The binder covers a patch of the target, a plasmid-related protein, where strands and loops lie beside short stretches of helix. The patch mixes hydrophobic side chains with arginines, an aspartate and exposed backbone.

Target sequence: MTTEEYMLDRFGPLMSIADLASLLGRSPDGVRVALYSNTDVSRKLNPAMVRVGRRVYFRTLQVSQALSLDTPALQA

The starting design is a helical minibinder of 77 residues: QSEDEDLEEIGEILIDYWAEGLLSEKGIEDAFPLIAKKFIEDSRDEYEDEEEEEFERRIRRKFRRLRRKVLRELANQ

In silico complex, binder last:
């Protein structure tokens, strides 16, 4: 089972901020603060972000790639 | 943006994910219960005069309808 397959099975195709917190071992509020700061973490995750009204989700496979979770498969 | 518009947008995102080859039709079917759960959890302070159980049933029903619509659209591709 690849890391990407594991993450899709655990979180589905879209992750919430709560899912990111679970993945990162941080509180949801801590992740929210990090996402709205001008940090390398926010810059890595913004390309994965999808806004739906007032909610934000993250494309799970892009999160895996952005955080270097040992999924080296090339997409193009 | 209304609740129904939010769900329509989610459906479009999943169709795009499938069109990019990143998610199978089965993966889309399996995603809906997970997304509904997250949507409900994020909405607890935002539901109106409904009891919590009634709110959850209404949202899950809407996601079942969205799933049917999305799968129909995939079949038309």
């Amino acid at each position: 089972m690849t890391t990407e397959e594991y993450m899709l099975d655990r979180f589905g195709p879209l992750m919430s901020i709560a899912d990111l917190a679970s993945l990162l071992g941080r509180s949801p509020d801590g992740v929210r603060v990090a996402l709205y700061s001008n940090t390398d973490v926010s810059r890595k995750l913004n390309p994965a972000m999808v806004r739906v009204g007032r909610r934000v989700y993250f494309r799970t496979l892009q999160v895996s790639q952005a955080l270097s979770l040992d999924t080296p498969a090339l997409q193009a | 943006q209304s609740e129904d518009e939010d769900l329509e947008e989610i459906g479009e995102i999943l169709i795009d994910y499938w069109a990019e080859g990143l998610l199978s039709e089965k993966g889309i079917e399996d995603a809906f219960p997970l997304i509904a759960k997250k949507f409900i959890e994020d909405s607890r302070d935002e539901y109106e005069d409904e009891e919590e159980e009634e709110f959850e049933r209404r949202i899950r029903r809407k996601f079942r309808r969205l799933r049917r619509k999305v799968l129909r659209e995939l079949a038309n591709q």

All structures and outcomes here are computed from models of the interface, not measured. Each step changes the template, meaning the best design so far. Changed residues always belong to the binder, and target residues are marked as such.

## Step 1: A31V + K38I

Problem: In helix 2, A31 rests on target P13. K38 hydrogen-bonds to the backbone of target F11 and L14, touches target S16 and forms a salt bridge with target D19. Does the A31V + K38I variant hold on more tightly?

Solution: Seemingly not; its predicted grip loosens greatly, and the template stays. The binder cannot be placed reliably. Isoleucine cannot make lysine's polar bonds, and valine may crowd the proline, so either could be responsible.

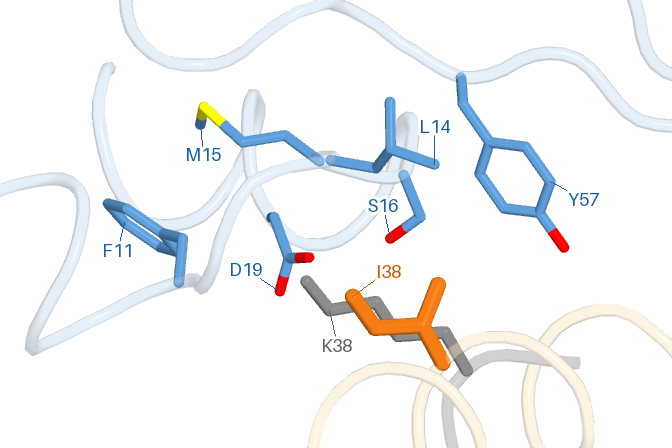
K38I beside target F11, L14, S16 and D19, with the old side chain gray, the new one orange and target residues blue. Each close-up shows one of several predicted models, with close polar atoms joined by dashes; the text follows the consensus of the predictions, so the two can differ.

## Step 2: F39Q

Problem: F39, in helix 2, lies against target R55. How would you describe the impact of F39Q on binding?

Solution: Negative, the prediction says. Q39 hydrogen-bonds to the backbone of target V52, but binder D6 loses its salt bridge to target R55. A flat ring may help position that arginine.

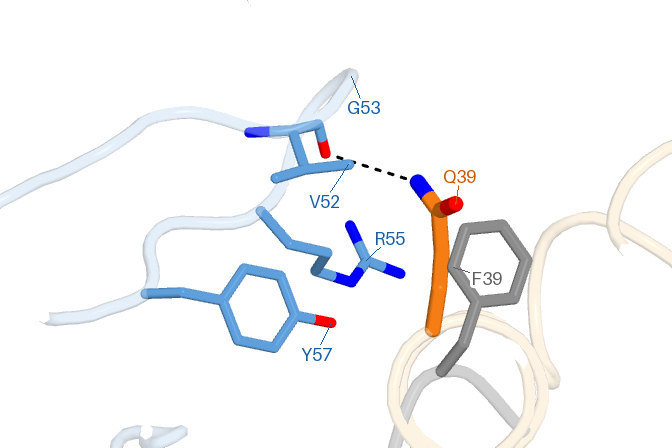
F39Q near target V52, R55 and Y57.

## Step 3: Y17Q

Problem: Y17, in helix 1, contacts target P13, R59 and L61, hydrogen-bonding to the backbone of the last. Report the expected binding outcome of Y17Q.

Solution: Likely much improved, so Y17Q joins the template. Q17 only grazes target P13, L14 and R59, and binder L22 eases off target L61. Lost contacts do not explain the gain, though the bulky ring may have hindered seating.

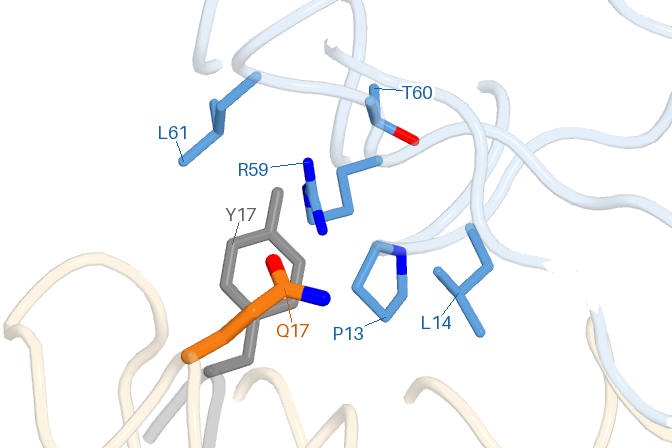
Y17Q near target P13, R59 and L61.

## Step 4: I15V + S43T

Problem: I15, in helix 1, has no lasting target contact, while S43, in helix 2, hydrogen-bonds to target R55. Does binding survive I15V + S43T intact?

Solution: No, it is predicted to weaken. V15 stays clear, T43 merely brushes target R55, and binder F39 loses that arginine too. The missing hydrogen bond is a plausible cause, though this pair cannot isolate it.

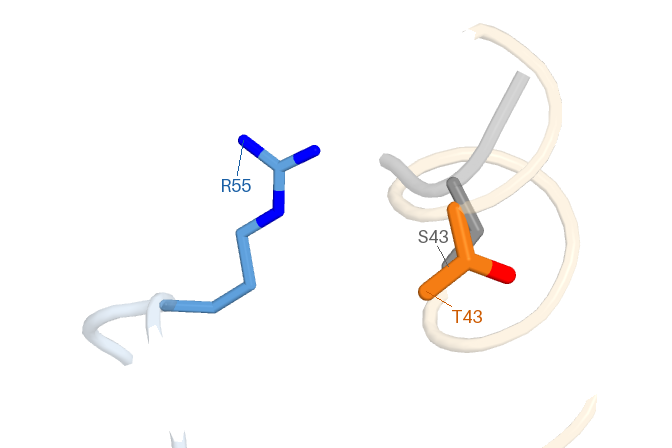
S43T beside target R55.

## Step 5: D42M

Problem: D42, in helix 2, skims target S16, R55 and Y57. Does the D42M variant hold on more tightly?

Solution: Seemingly not; its modelled grip stays similar, and the template keeps D42. Methionine settles against target R55 and Y57, perhaps just repaying the loss of a negative charge near arginine.

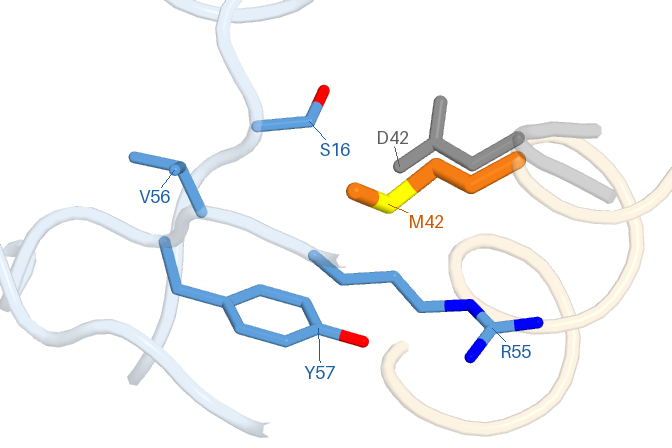
D42M near target S16, R55 and Y57.

## Step 6: Q1Y + F39Q

Problem: Q1, at the binder's tip, touches target G53, and F39 leans on target R55. What is the impact of Q1Y + F39Q on binding?

Solution: Strongly negative, by prediction. Y1 finds no stable partner, and Q39 only grazes target R55 and Y57. Salt bridges from binder D6 to target R55 and binder E46 to target R54 disappear. Losing the ring may again matter, but Q1Y could contribute.

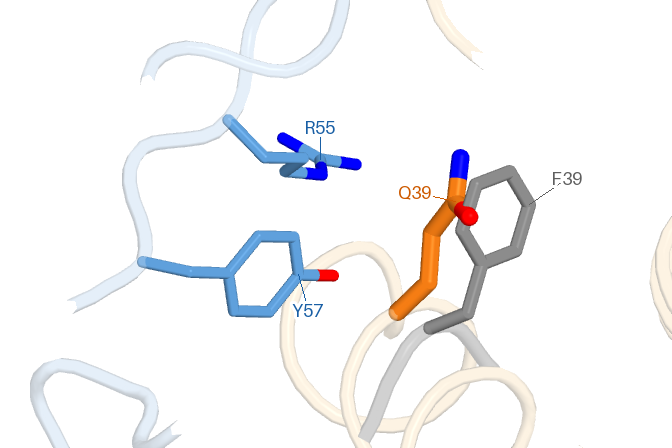
F39Q beside target R55 and Y57.

## Step 7: Q1V + K38R

Problem: Q1 meets target G53, while K38 bonds to target D19 and the backbone of target F11 and L14. Report the expected binding outcome of Q1V + K38R.

Solution: Likely severely impaired. V1 loses contact, and R38 keeps the salt bridge but not the backbone bonds. Lysine's compact charged tip may fit where arginine's broad one cannot, although Q1V clouds the comparison.

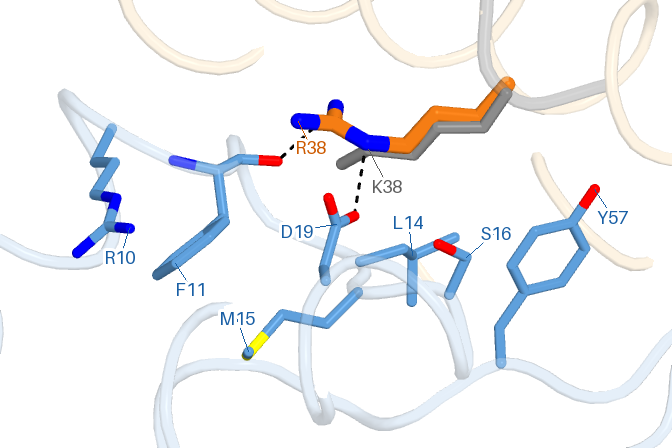
K38R near target F11, L14, S16 and D19.

## Step 8: S43T

Problem: S43 offers its hydroxyl to target R55. Does binding survive S43T alone?

Solution: No, computed binding weakens. T43 touches the arginine without hydrogen-bonding, and a new bond from binder D42 to target Y57 does not compensate. Threonine's extra methyl probably turns the hydroxyl out of position.

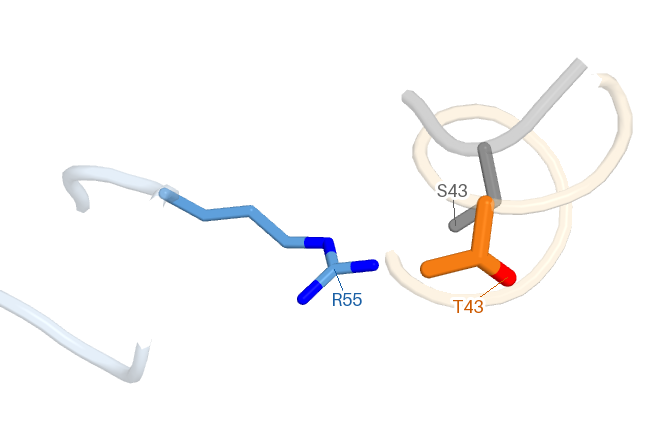
S43T with target R55.

## Step 9: Q17F + K62A

Problem: Q17 lightly touches target P13, L14 and R59, while K62, in helix 3, is off the interface. Does the Q17F + K62A variant hold on more tightly?

Solution: Seemingly not; its predicted grip loosens, even though F17 presses closer to those same residues and binder L22 regains target L61. Together with step 3, this suggests that aromatic rings suit position 17 poorly, though K62A may play a part.

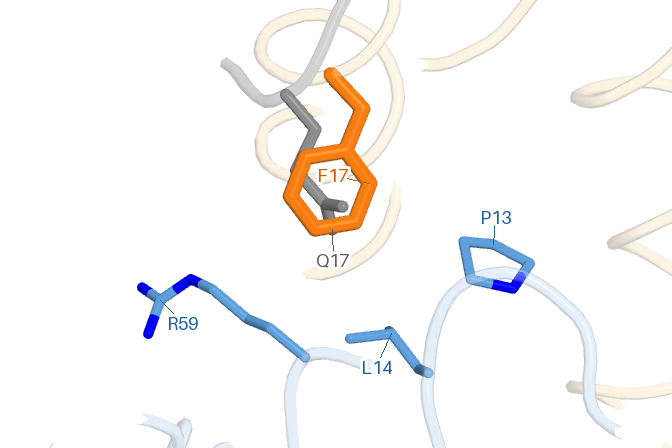
Q17F near target P13, L14 and R59.

## Step 10: D6S

Problem: D6, in helix 1, touches target V52 and forms a salt bridge with target R55. How would you describe the impact of D6S on binding?

Solution: Strongly negative, in the model. S6 still meets target V52 and hydrogen-bonds to the backbone of target G53, while binder E9 slips off target V52. A neutral hydroxyl apparently cannot replace the charge pairing.

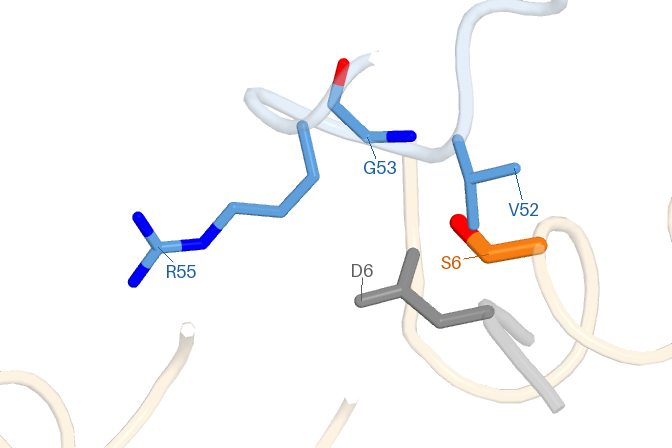
D6S near target V52, G53 and R55.

## Step 11: S2T

Problem: S2, in the opening loop, makes no consistent target contact. Report the expected binding outcome of S2T.

Solution: Likely comparable to the template, which stays. T2 also has no partner, so the added methyl probably has little to affect.

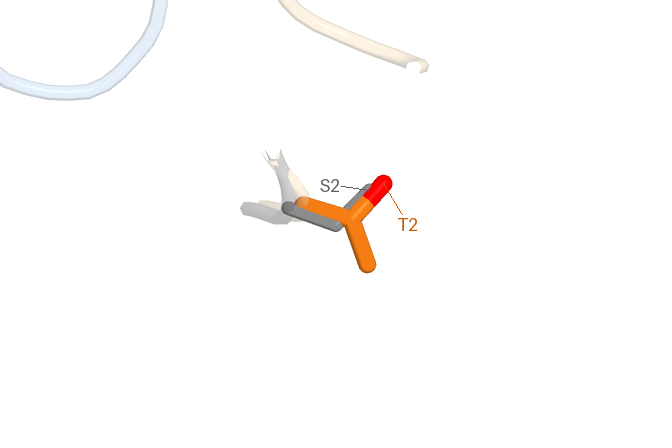
S2T, with no target residue close enough to draw.

## Step 12: E9H + L34M

Problem: E9, in helix 1, rests on target V52, and L34, in helix 2, brushes target F11 and G12. Does binding survive E9H + L34M?

Solution: Yes, it is predicted to stay about level, and neither change is kept. H9 adds a hydrogen bond to the backbone of target R51, and M34 sits against target G12. Added contacts need not bring a net gain.

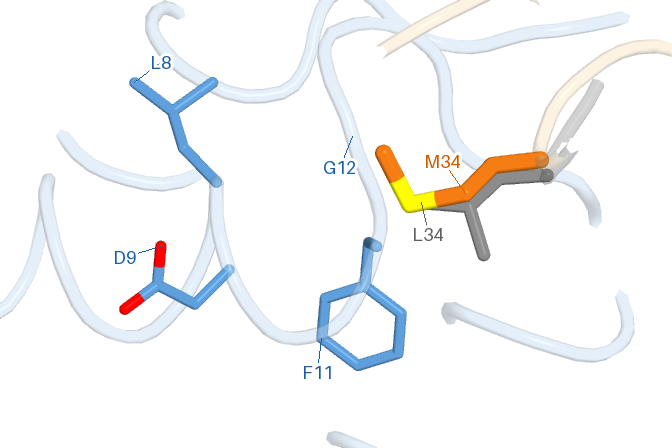
L34M near target F11 and G12.

## Step 13: L34M + D42M

Problem: L34 only just reaches target F11 and G12, as D42 does target S16, R55 and Y57. Does the L34M + D42M variant hold on more tightly?

Solution: Seemingly yes; predicted binding improves, and both changes enter the template. The methionines turn all those glancing touches into close packing. Since D42M alone makes little difference, these flexible side chains may work together to seat helix 2.

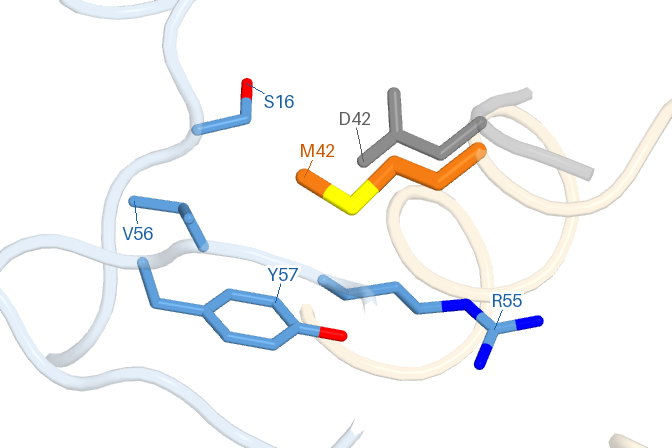
D42M beside target S16, R55 and Y57.

## Step 14: E3L + K37E

Problem: Neither E3, in helix 1, nor K37, in helix 2, stays in touch with the target. What is the impact of E3L + K37E on binding?

Solution: Most likely negative, as modelled. Neither new residue engages the target, while binder I35 and K38 gain contact with target P13 and S16, respectively. The contacts do not explain the decline.

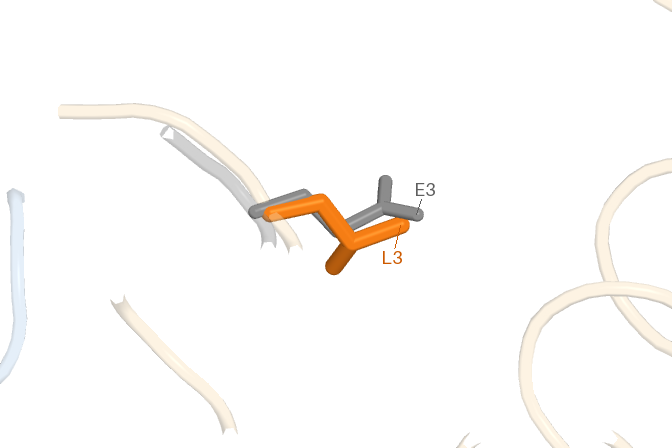
E3L, with no target residue near enough to show.

## Step 15: S2T + I35L

Problem: S2 has no regular partner, and I35, in helix 2, grazes target P13 and L14. Report the expected binding outcome of S2T + I35L.

Solution: Likely comparable, so the template stands. T2 remains free, and L35 nestles against target L14. This spot seems to tolerate either hydrophobic shape.

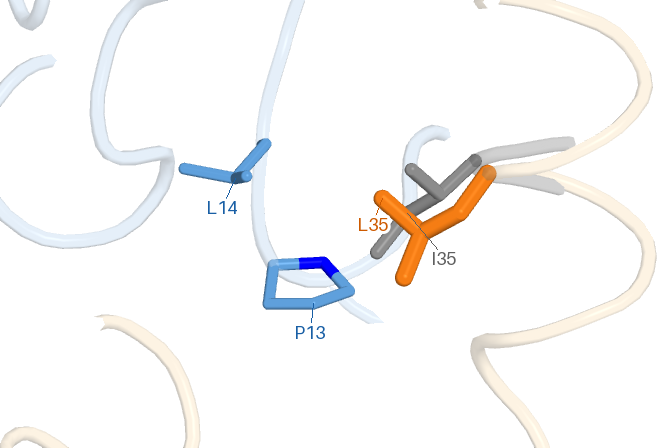
I35L near target P13 and L14.

## Step 16: L22A

Problem: L22, in the loop after helix 1, makes faint contact with target L61. Does binding survive L22A?

Solution: Yes, it is computed to be about the same, and the template keeps L22. Alanine makes similarly faint contact, suggesting that leucine's bulk adds little here.

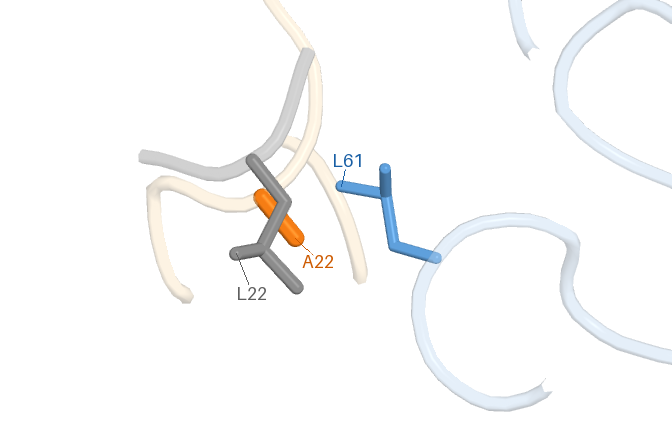
L22A beside target L61.

## Step 17: E9W + M42V

Problem: E9 touches target V52, and M42 lies across target S16, R55 and Y57. Does the E9W + M42V variant hold on more tightly?

Solution: Seemingly not; its modelled grip loosens sharply. W9 adds a hydrogen bond to the backbone of target R51. V42 bonds to target R55 through its own backbone but loses target S16 and Y57. Valine may be too short, or tryptophan too bulky.

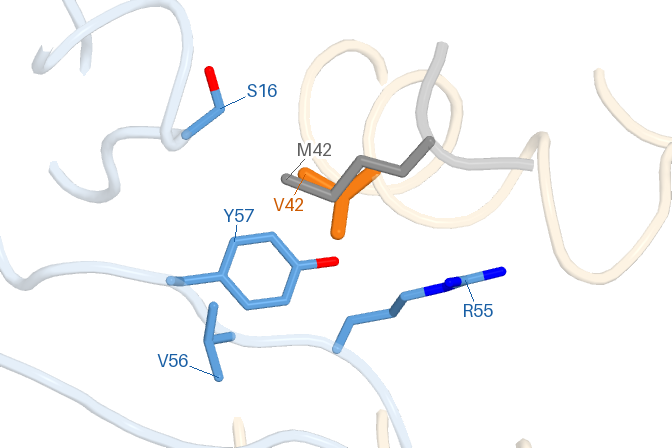
M42V near target S16, R55 and Y57.

## Step 18: G27V + F39H

Problem: G27, in helix 2, has no settled target contact, and F39 lies against target R55. How would you describe the impact of G27V + F39H on binding?

Solution: Positive, by prediction, and both changes join the template. V27 reaches target L8 and P13. H39 keeps the contact with target R55 and adds a hydrogen bond, although binder E46 loses its bridge to that arginine. Filling a hydrophobic gap, supplying a polar ring, or both may account for the gain.

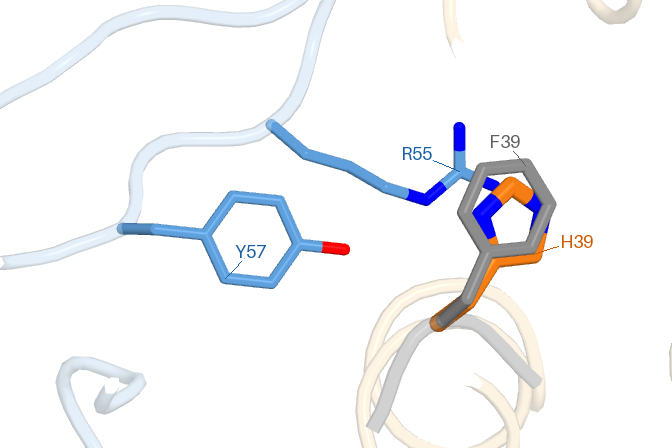
F39H beside target R55 and Y57.

## Step 19: I10K + H39Q

Problem: I10, in helix 1, sits against target V52 and Y57, while H39 touches and hydrogen-bonds to target R55. Report the expected binding outcome of I10K + H39Q.

Solution: Likely greatly impaired, so the template stays. No trustworthy bound arrangement emerges. Lysine would bring charge into a hydrophobic contact and glutamine removes the ring, so either may be disruptive.

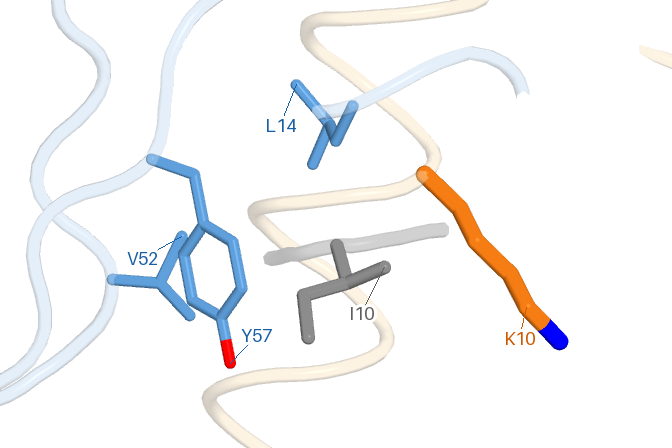
I10K near target L14, V52 and Y57.

## What the target wants

The best design carries Y17Q + G27V + L34M + F39H + D42M and is predicted to bind far better than the start, with a confidently modelled interface.

Final sequence: QSEDEDLEEIGEILIDQWAEGLLSEKVIEDAFPMIAKKHIEMSRDEYEDEEEEEFERRIRRKFRRLRRKVLRELANQ

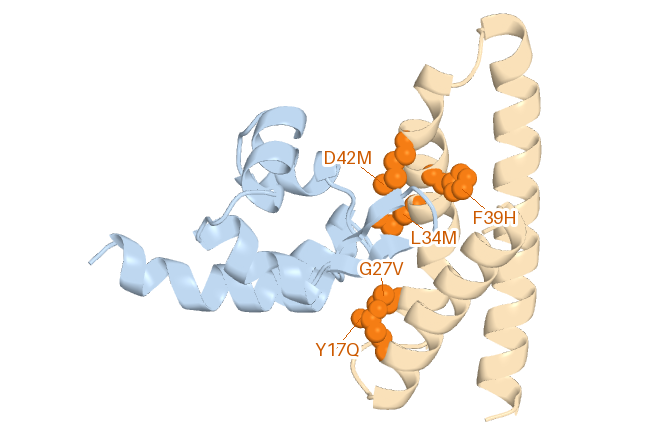
The final complex, with the target pale blue, the binder pale orange and side chains that differ from the start as orange spheres.

The predictions favor precise polar anchors. These are a lysine at binder position 38, reaching target D19 and the backbone of target F11 and L14, and a serine at 43 and a ring such as histidine at 39, both facing target R55. Aspartate is favored over serine at 6, although its salt bridge is absent from the final model, where binder E46 still pairs with target R54.

Around these anchors, the predictions favor hydrophobic cover. Binder I10, I13 and I35 cover target V50, V52 and Y57, while binder L14, L23, V27 and A31 surround target P13. Methionines at 34 and 42 help as a pair, and glutamine suits 17 better than an aromatic ring.

The clearest things to avoid are serine at 6, glutamine at 39 and threonine at 43. Paired changes also caution against replacing K38, placing a charge at 10 or putting valine at 42. On this surface, extra contact alone is a poor guide to predicted binding.